# Designing a minibinder for 2-amino-4-hydroxy-6-hydroxymethyldihydropteridine pyrophosphokinase

The target is this pyrophosphokinase from Bacteroidales.

Target sequence: MATAYINLGSNIGDRRSTIERAVAAIEADLGVSARRSQWVESEPWGFDSPNRFVNLGIAVDTDLEPIELLRRLQAVEKSIDPSSHRDAEGRYIDRVIDIDLIAVDHLVVDTPELTLPHPRMKERPFVMGPLLELCPDWL

Starting binder: SMTVSEKVAEIRRIVDGSPPEEWIDLIWLLFAYFLKQIRDPDDRQDLTDMVFELHGEFMRRLEAQ

Co-folded model of the target and the binder:
Amino acid sequence: MATAYINLGSNIGDRRSTIERAVAAIEADLGVSARRSQWVESEPWGFDSPNRFVNLGIAVDTDLEPIELLRRLQAVEKSIDPSSHRDAEGRYIDRVIDIDLIAVDHLVVDTPELTLPHPRMKERPFVMGPLLELCPDWL
Amino acid sequence: SMTVSEKVAEIRRIVDGSPPEEWIDLIWLLFAYFLKQIRDPDDRQDLTDMVFELHGEFMRRLEAQ
Repeated sequence: MATAYINLGSNIGDRRSTIERAVAAIEADLGVSARRSQWVESEPWGFDSPNRFVNLGIAVDTDLEPIELLRRLQAVEKSIDPSSHRDAEGRYIDRVIDIDLIAVDHLVVDTPELTLPHPRMKERPFVMGPLLELCPDWL
Repeated sequence: SMTVSEKVAEIRRIVDGSPPEEWIDLIWLLFAYFLKQIRDPDDRQDLTDMVFELHGEFMRRLEAQ
């Protein structure tokens, strides 16, 4: 049994409702209750968009191996947004939903498919804020 | 007991002796430490806003190097 920390983000449509649907789907798929951070709203980082992001961190207790957990999270993400990116050049654009696995306790994983803890988490306040709210002792 | 001036000088010495990536770690460790002490939701939000602003300032300085 380990605690997994997950970050969910959205910057288009009914952002909070979409994230709530994702959280409910994760809870149903894993058979768990998630602890939640407060909502974080921020301006887009690293690309141009008039749409602000909303992020939420959650913590879930699970016995799944980290790679299997990642696959379950990816399946939930796809179930909510089954289409790929919309149009234009295939460039990074607004996202209906983003689900990122941040950490599973303090496990270190370094494979082509999964890096834990998330390699850029400390550079992302919308990730670190929720994580430290859910687990102040994580560091 | 140390005066406020003496405490500031000690903190400055620690920061000056640290590489920039450790500054980011220090920001998050301090955030976590204070978050454990604060119960009021508005005060927790104020801390969060302050730390996010400080983090942004340090990231801009790192990019300028």

All structures and outcomes here are computed predictions, and none comes from a binding experiment.

## Step 1: A32→E and M59→H

Q: How does the binder fare with A32→E in helix 2 and M59→H in helix 3?

A: It scores below the starting design, which is kept. A32 lay against target L132 and M59 against target E123, but the variant cannot be placed reliably. A carboxylate may be unwelcome beside leucine, though either mutation could be responsible.

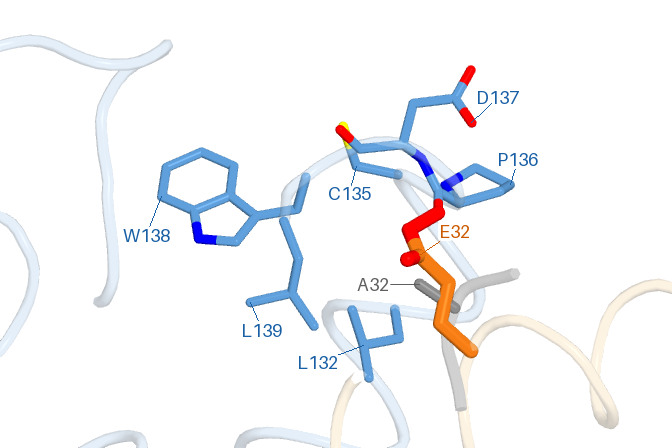
Binder A32→E near target L132 and P136, with the old side chain gray, the new one orange and target residues blue. Only one of the repeated predictions is pictured each time, with dashes for its possible hydrogen bonds; some don't hold up in repeat predictions, and the text doesn't count them.

## Step 2: S18→A and G56→W

Q: What follows from S18→A in a binder loop and G56→W in helix 3?

A: Predicted affinity increases, making this the best design so far. Position 18 makes no lasting target contact before or after. Where glycine offered no side chain, W56 reaches target W45, and this aromatic packing plausibly explains the gain. Elsewhere, binder R44 gains a salt bridge to target E133, while W28 loses touch with target K122.

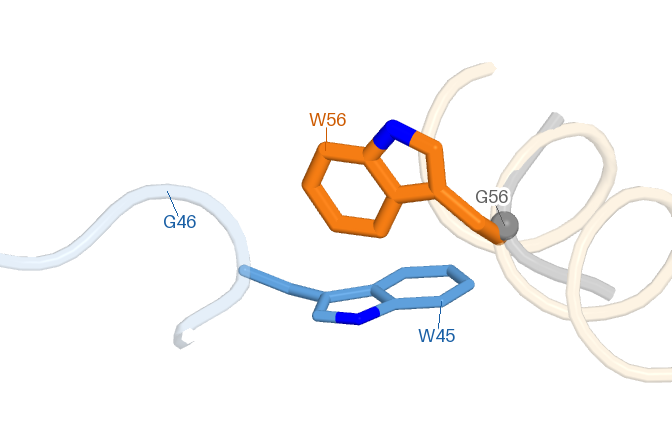
Binder G56→W with target W45 and G46.

## Step 3: W28→Y and H55→F

Q: What if the binder exchanges aromatic rings through W28→Y and H55→F?

A: It is far more likely to bind, by the model, and both mutations are carried forward. Y28, in helix 2, keeps tryptophan's packing on target P125, M128 and L132, gives up G129, and both touches K122 and hydrogen-bonds to its backbone. F55, in helix 3, loses histidine's backbone hydrogen bonds but still covers target E123 and P125. A nonpolar ring may suit that proline surface better, although neither mutation is tested alone.

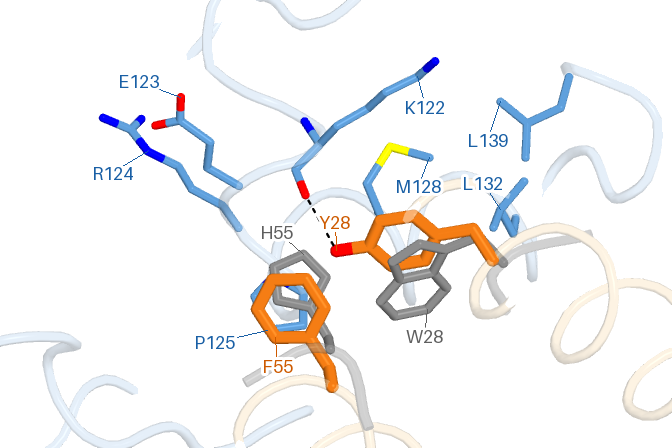
Binder W28→Y and H55→F with target K122, E123, P125, M128 and L132.

## Step 4: Q45→A and T48→S

Q: How do smaller side chains, Q45→A and T48→S, fare in the binder's helix 3?

A: The pair is computed to be strongly unfavorable and is dropped. Q45 only grazed target Q38 and W39, and T48 grazed target V40. Such light contacts do not explain why the variant has no dependable pose.

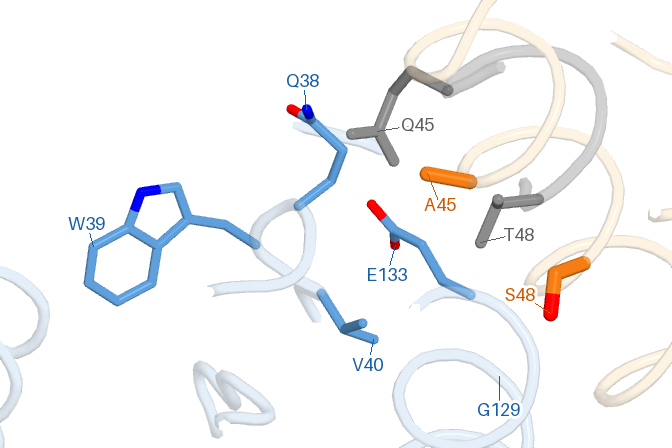
Binder Q45→A and T48→S with target Q38, W39 and V40.

## Step 5: I24→V and K36→Y

Q: What do I24→V and K36→Y do in the binder's helix 2?

A: Predicted affinity decreases sharply, so neither stays. I24 brushed target K122, while K36 rested on target P136 and formed a salt bridge with D137. The new pose is uncertain, but uncharged tyrosine could not keep that bridge, a possible cause.

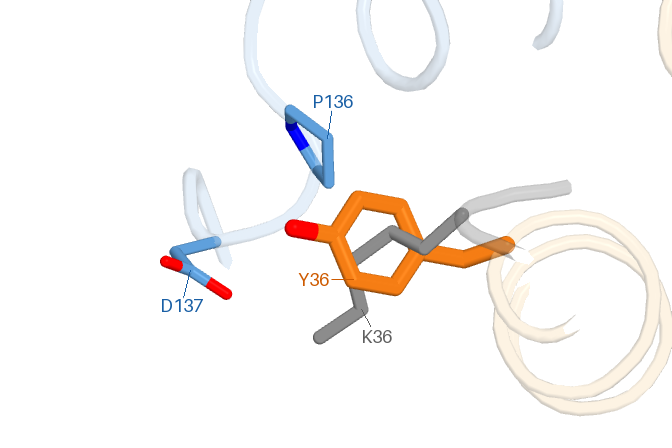
Binder K36→Y with target P136 and D137.

## Step 6: Y28→W and F52→N

Q: What happens when the binder combines Y28→W with F52→N?

A: It scores far below the best design so far and is set aside, with no reliable pose. F52, in helix 3, covered target V40, P125, F126 and G129, a nonpolar patch ill suited to a small amide. Since earlier designs accommodated W28, suspicion falls on N52.

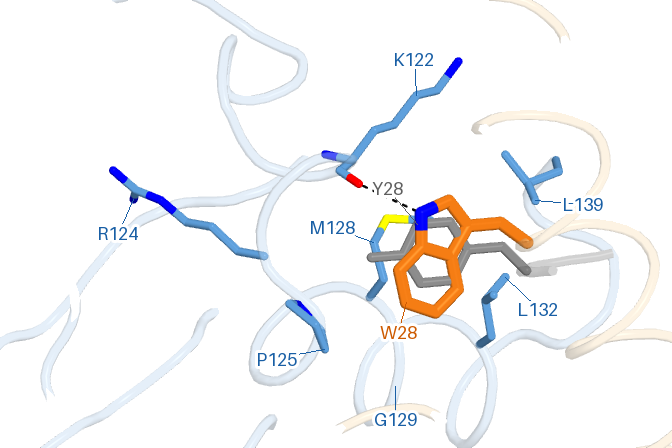
Binder Y28→W with target K122, P125, M128 and L132.

## Step 7: Q45→Y and F55→H

Q: How does the binder respond to Q45→Y and F55→H?

A: It is much less likely to bind, by the model, and both are discarded. With no clear pose, the cause stays open: histidine may cover target E123 and P125 less well than F55, or tyrosine may crowd target Q38 and W39.

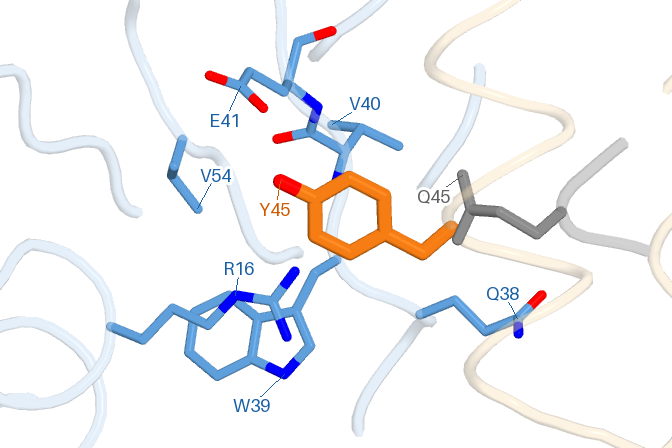
Binder Q45→Y near target Q38 and W39, overlaid on the earlier design's pose.

## Step 8: M59→I and E63→V

Q: What comes of M59→I and E63→V near the binder's C-terminus?

A: Predicted affinity decreases greatly, and the pair is rejected. Neither original residue holds a steady target contact in the best design so far, so contacts cannot explain the uncertain pose. Both replacements are β-branched and might weaken helix 3.

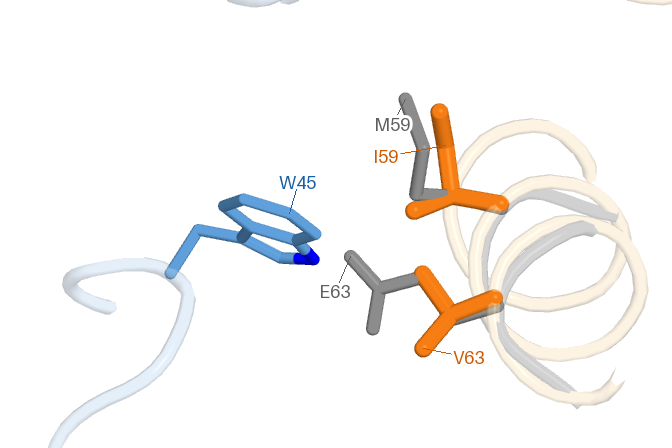
Binder M59→I and E63→V with target W45, overlaid on the earlier design's pose.

## Step 9: K36→V and R44→N

Q: What if K36→V and R44→N remove two of the binder's positive charges?

A: The change is computed to be very unfavorable and is not kept. No trustworthy pose emerges. Valine cannot replace K36's salt bridge to target D137, and asparagine is shorter than R44, which skimmed target Q38 and E133. Weaker attraction to this acidic stretch may be the reason.

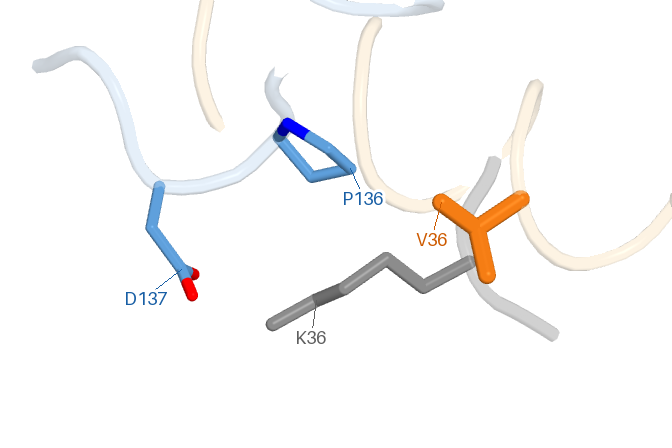
Binder K36→V with target P136 and D137.

## Step 10: K36→E and F55→A

Q: Where do K36→E and F55→A leave the binder?

A: It scores far below the best design so far, which stands. The variant's placement is unresolved, but glutamate could repel target D137, and alanine lacks the ring that covered target E123 and P125. Either might suffice.

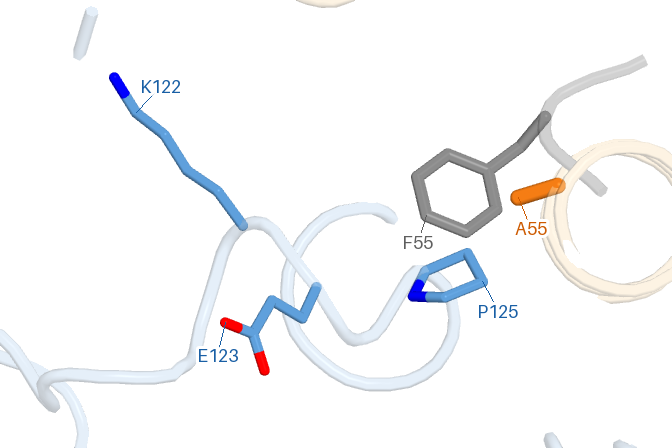
Binder F55→A with target K122, E123 and P125, overlaid on the earlier design's pose.

## Step 11: P41→E and M59→Q

Q: How do P41→E and M59→Q fare in the binder's helix 3?

A: Predicted affinity decreases steeply, with no settled pose, and both are dropped. P41 hydrogen-bonded through its backbone to target Q38, while M59 had no regular partner. Glutamate could make the same bond, so any role for proline may lie in shaping the start of the helix.

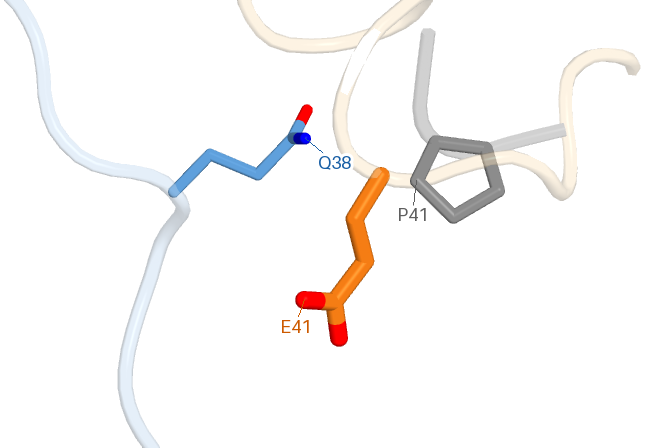
Binder P41→E with target Q38, overlaid on the earlier design's pose.

## Step 12: D25→E and R44→K

Q: What do the charge-preserving binder mutations D25→E and R44→K bring?

A: The variant is far less likely to bind, by the model, and is left behind. E25, in helix 2, keeps the salt bridge to target K122, and K44 still brushes target Q38 but no longer E133. Binder F52 loses target G129, while L35 gains target L132. These modest shifts do not readily account for so large a drop.

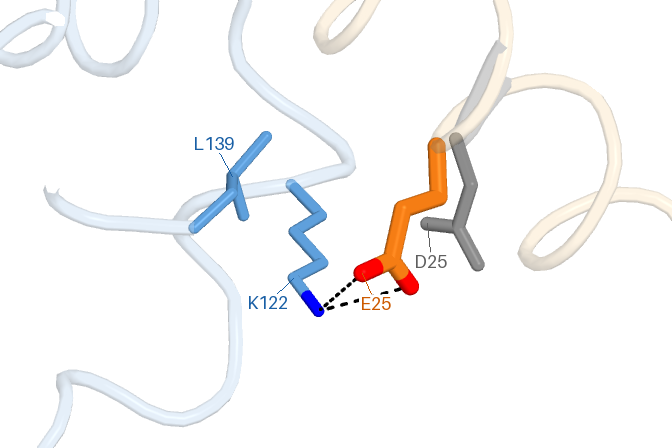
Binder D25→E with target K122 and L139.

## Step 13: Y28→W and W56→D

Q: What results from pairing Y28→W with W56→D in the binder?

A: The pair is computed to be highly unfavorable and is not adopted. W56 packed against target W45 and P125, where a small, charged aspartate offers little nonpolar surface. That seems the likelier cause, as W28 accompanied step 2's gain, but there is no credible pose to check.

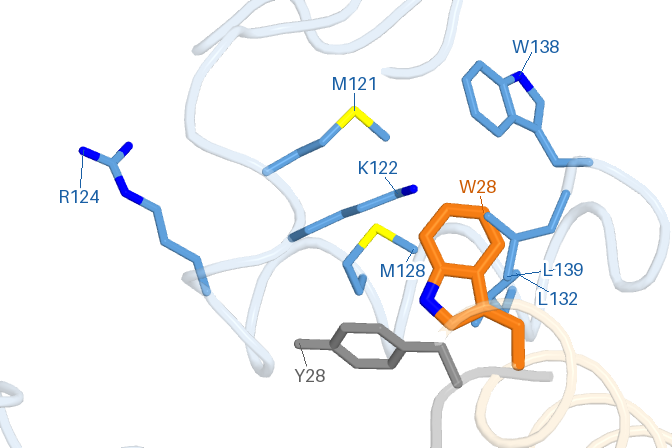
Binder Y28→W with target K122, M128 and L132, overlaid on the earlier design's pose.

## Step 14: Y28→M and Q45→M

Q: How does the binder do with Y28→M and Q45→M?

A: It scores far below the best design so far, so both are discarded, and its pose is uncertain. Methionine has neither Y28's ring, which lay across target P125, M128 and L132, nor its hydrogen-bond donor for the target K122 backbone. M45 may also contribute.

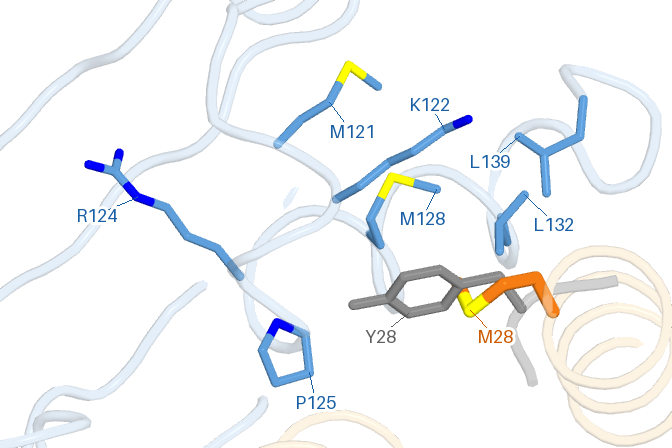
Binder Y28→M with target K122, P125, M128 and L132, overlaid on the earlier design's pose.

## Step 15: F31→I and Q45→M

Q: What if binder Q45→M comes with F31→I in helix 2 instead?

A: Predicted affinity is about unchanged, and the best design so far stays. F31 covered target G129 and L132, whereas I31 merely grazes L132. M45 packs against target Q38 and makes a backbone hydrogen bond to it, so gains and losses may cancel. Its tolerance here points toward Y28→M as the trouble in step 14.

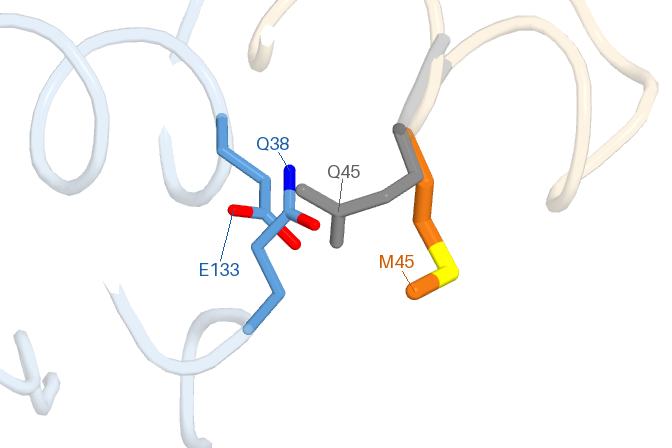
Binder Q45→M with target Q38 and E133, the old binder overlaid on the new pose.

## Step 16: Y28→W and L29→K

Q: What do the neighboring binder mutations Y28→W and L29→K do?

A: Predicted affinity increases, and both are kept. W28 retains tyrosine's hydrogen bond to the target K122 backbone and its packing on K122, P125, M128 and L132. K29 only brushes target L139, where leucine had packed, while binder I24 settles against target K122. A larger ring might fill the site better, or lysine might suit an exposed edge, but the contacts do not decide it.

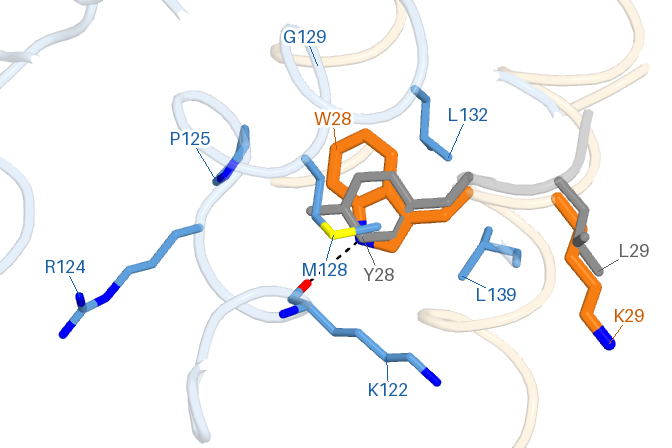
Binder Y28→W and L29→K with target K122, P125, M128, L132 and L139.

## What this target wants from a binder

The step 16 design is the overall best, scoring far above the start with a confidently predicted interface. Its net mutations are S18→A, L29→K, H55→F and G56→W.

Final binder: SMTVSEKVAEIRRIVDGAPPEEWIDLIWKLFAYFLKQIRDPDDRQDLTDMVFELFWEFMRRLEAQ

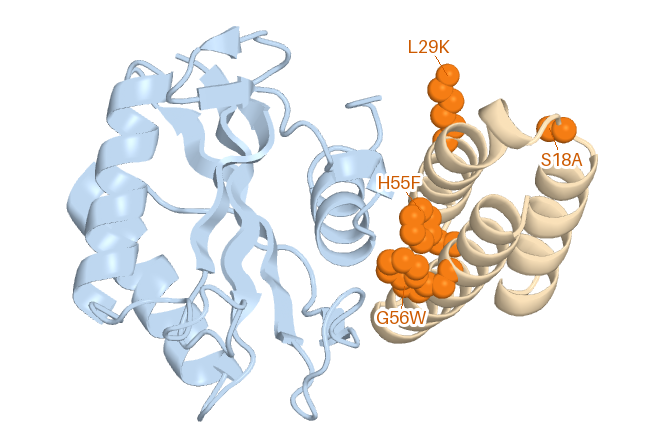
The final complex, with the target pale blue, the binder pale orange and side chains that differ from the start as orange spheres.

Because mutations came in pairs, preferences at single positions are inferences. The predictions favor an aromatic core around target P125. Binder position 28 takes tryptophan or tyrosine, covering target M128 and L132 while donating a hydrogen bond to the K122 backbone. Binder F52 covers target V40, F126 and G129, F55 lies over target E123 and P125, and W56 reaches target W45.

Around this core, they favor complementary charges, with binder D25 facing target K122 and binder K36 facing target D137. Small A32 fits against target L132 and P136, and P41 meets target Q38. Binder positions 31 and 45 tolerate some change, at least together.

The predictions argue against shrinking the core rings or making them polar, putting an acid at binder position 32, and removing or reversing the charge of binder K36. Even conservative swaps at the rim can be costly in the model.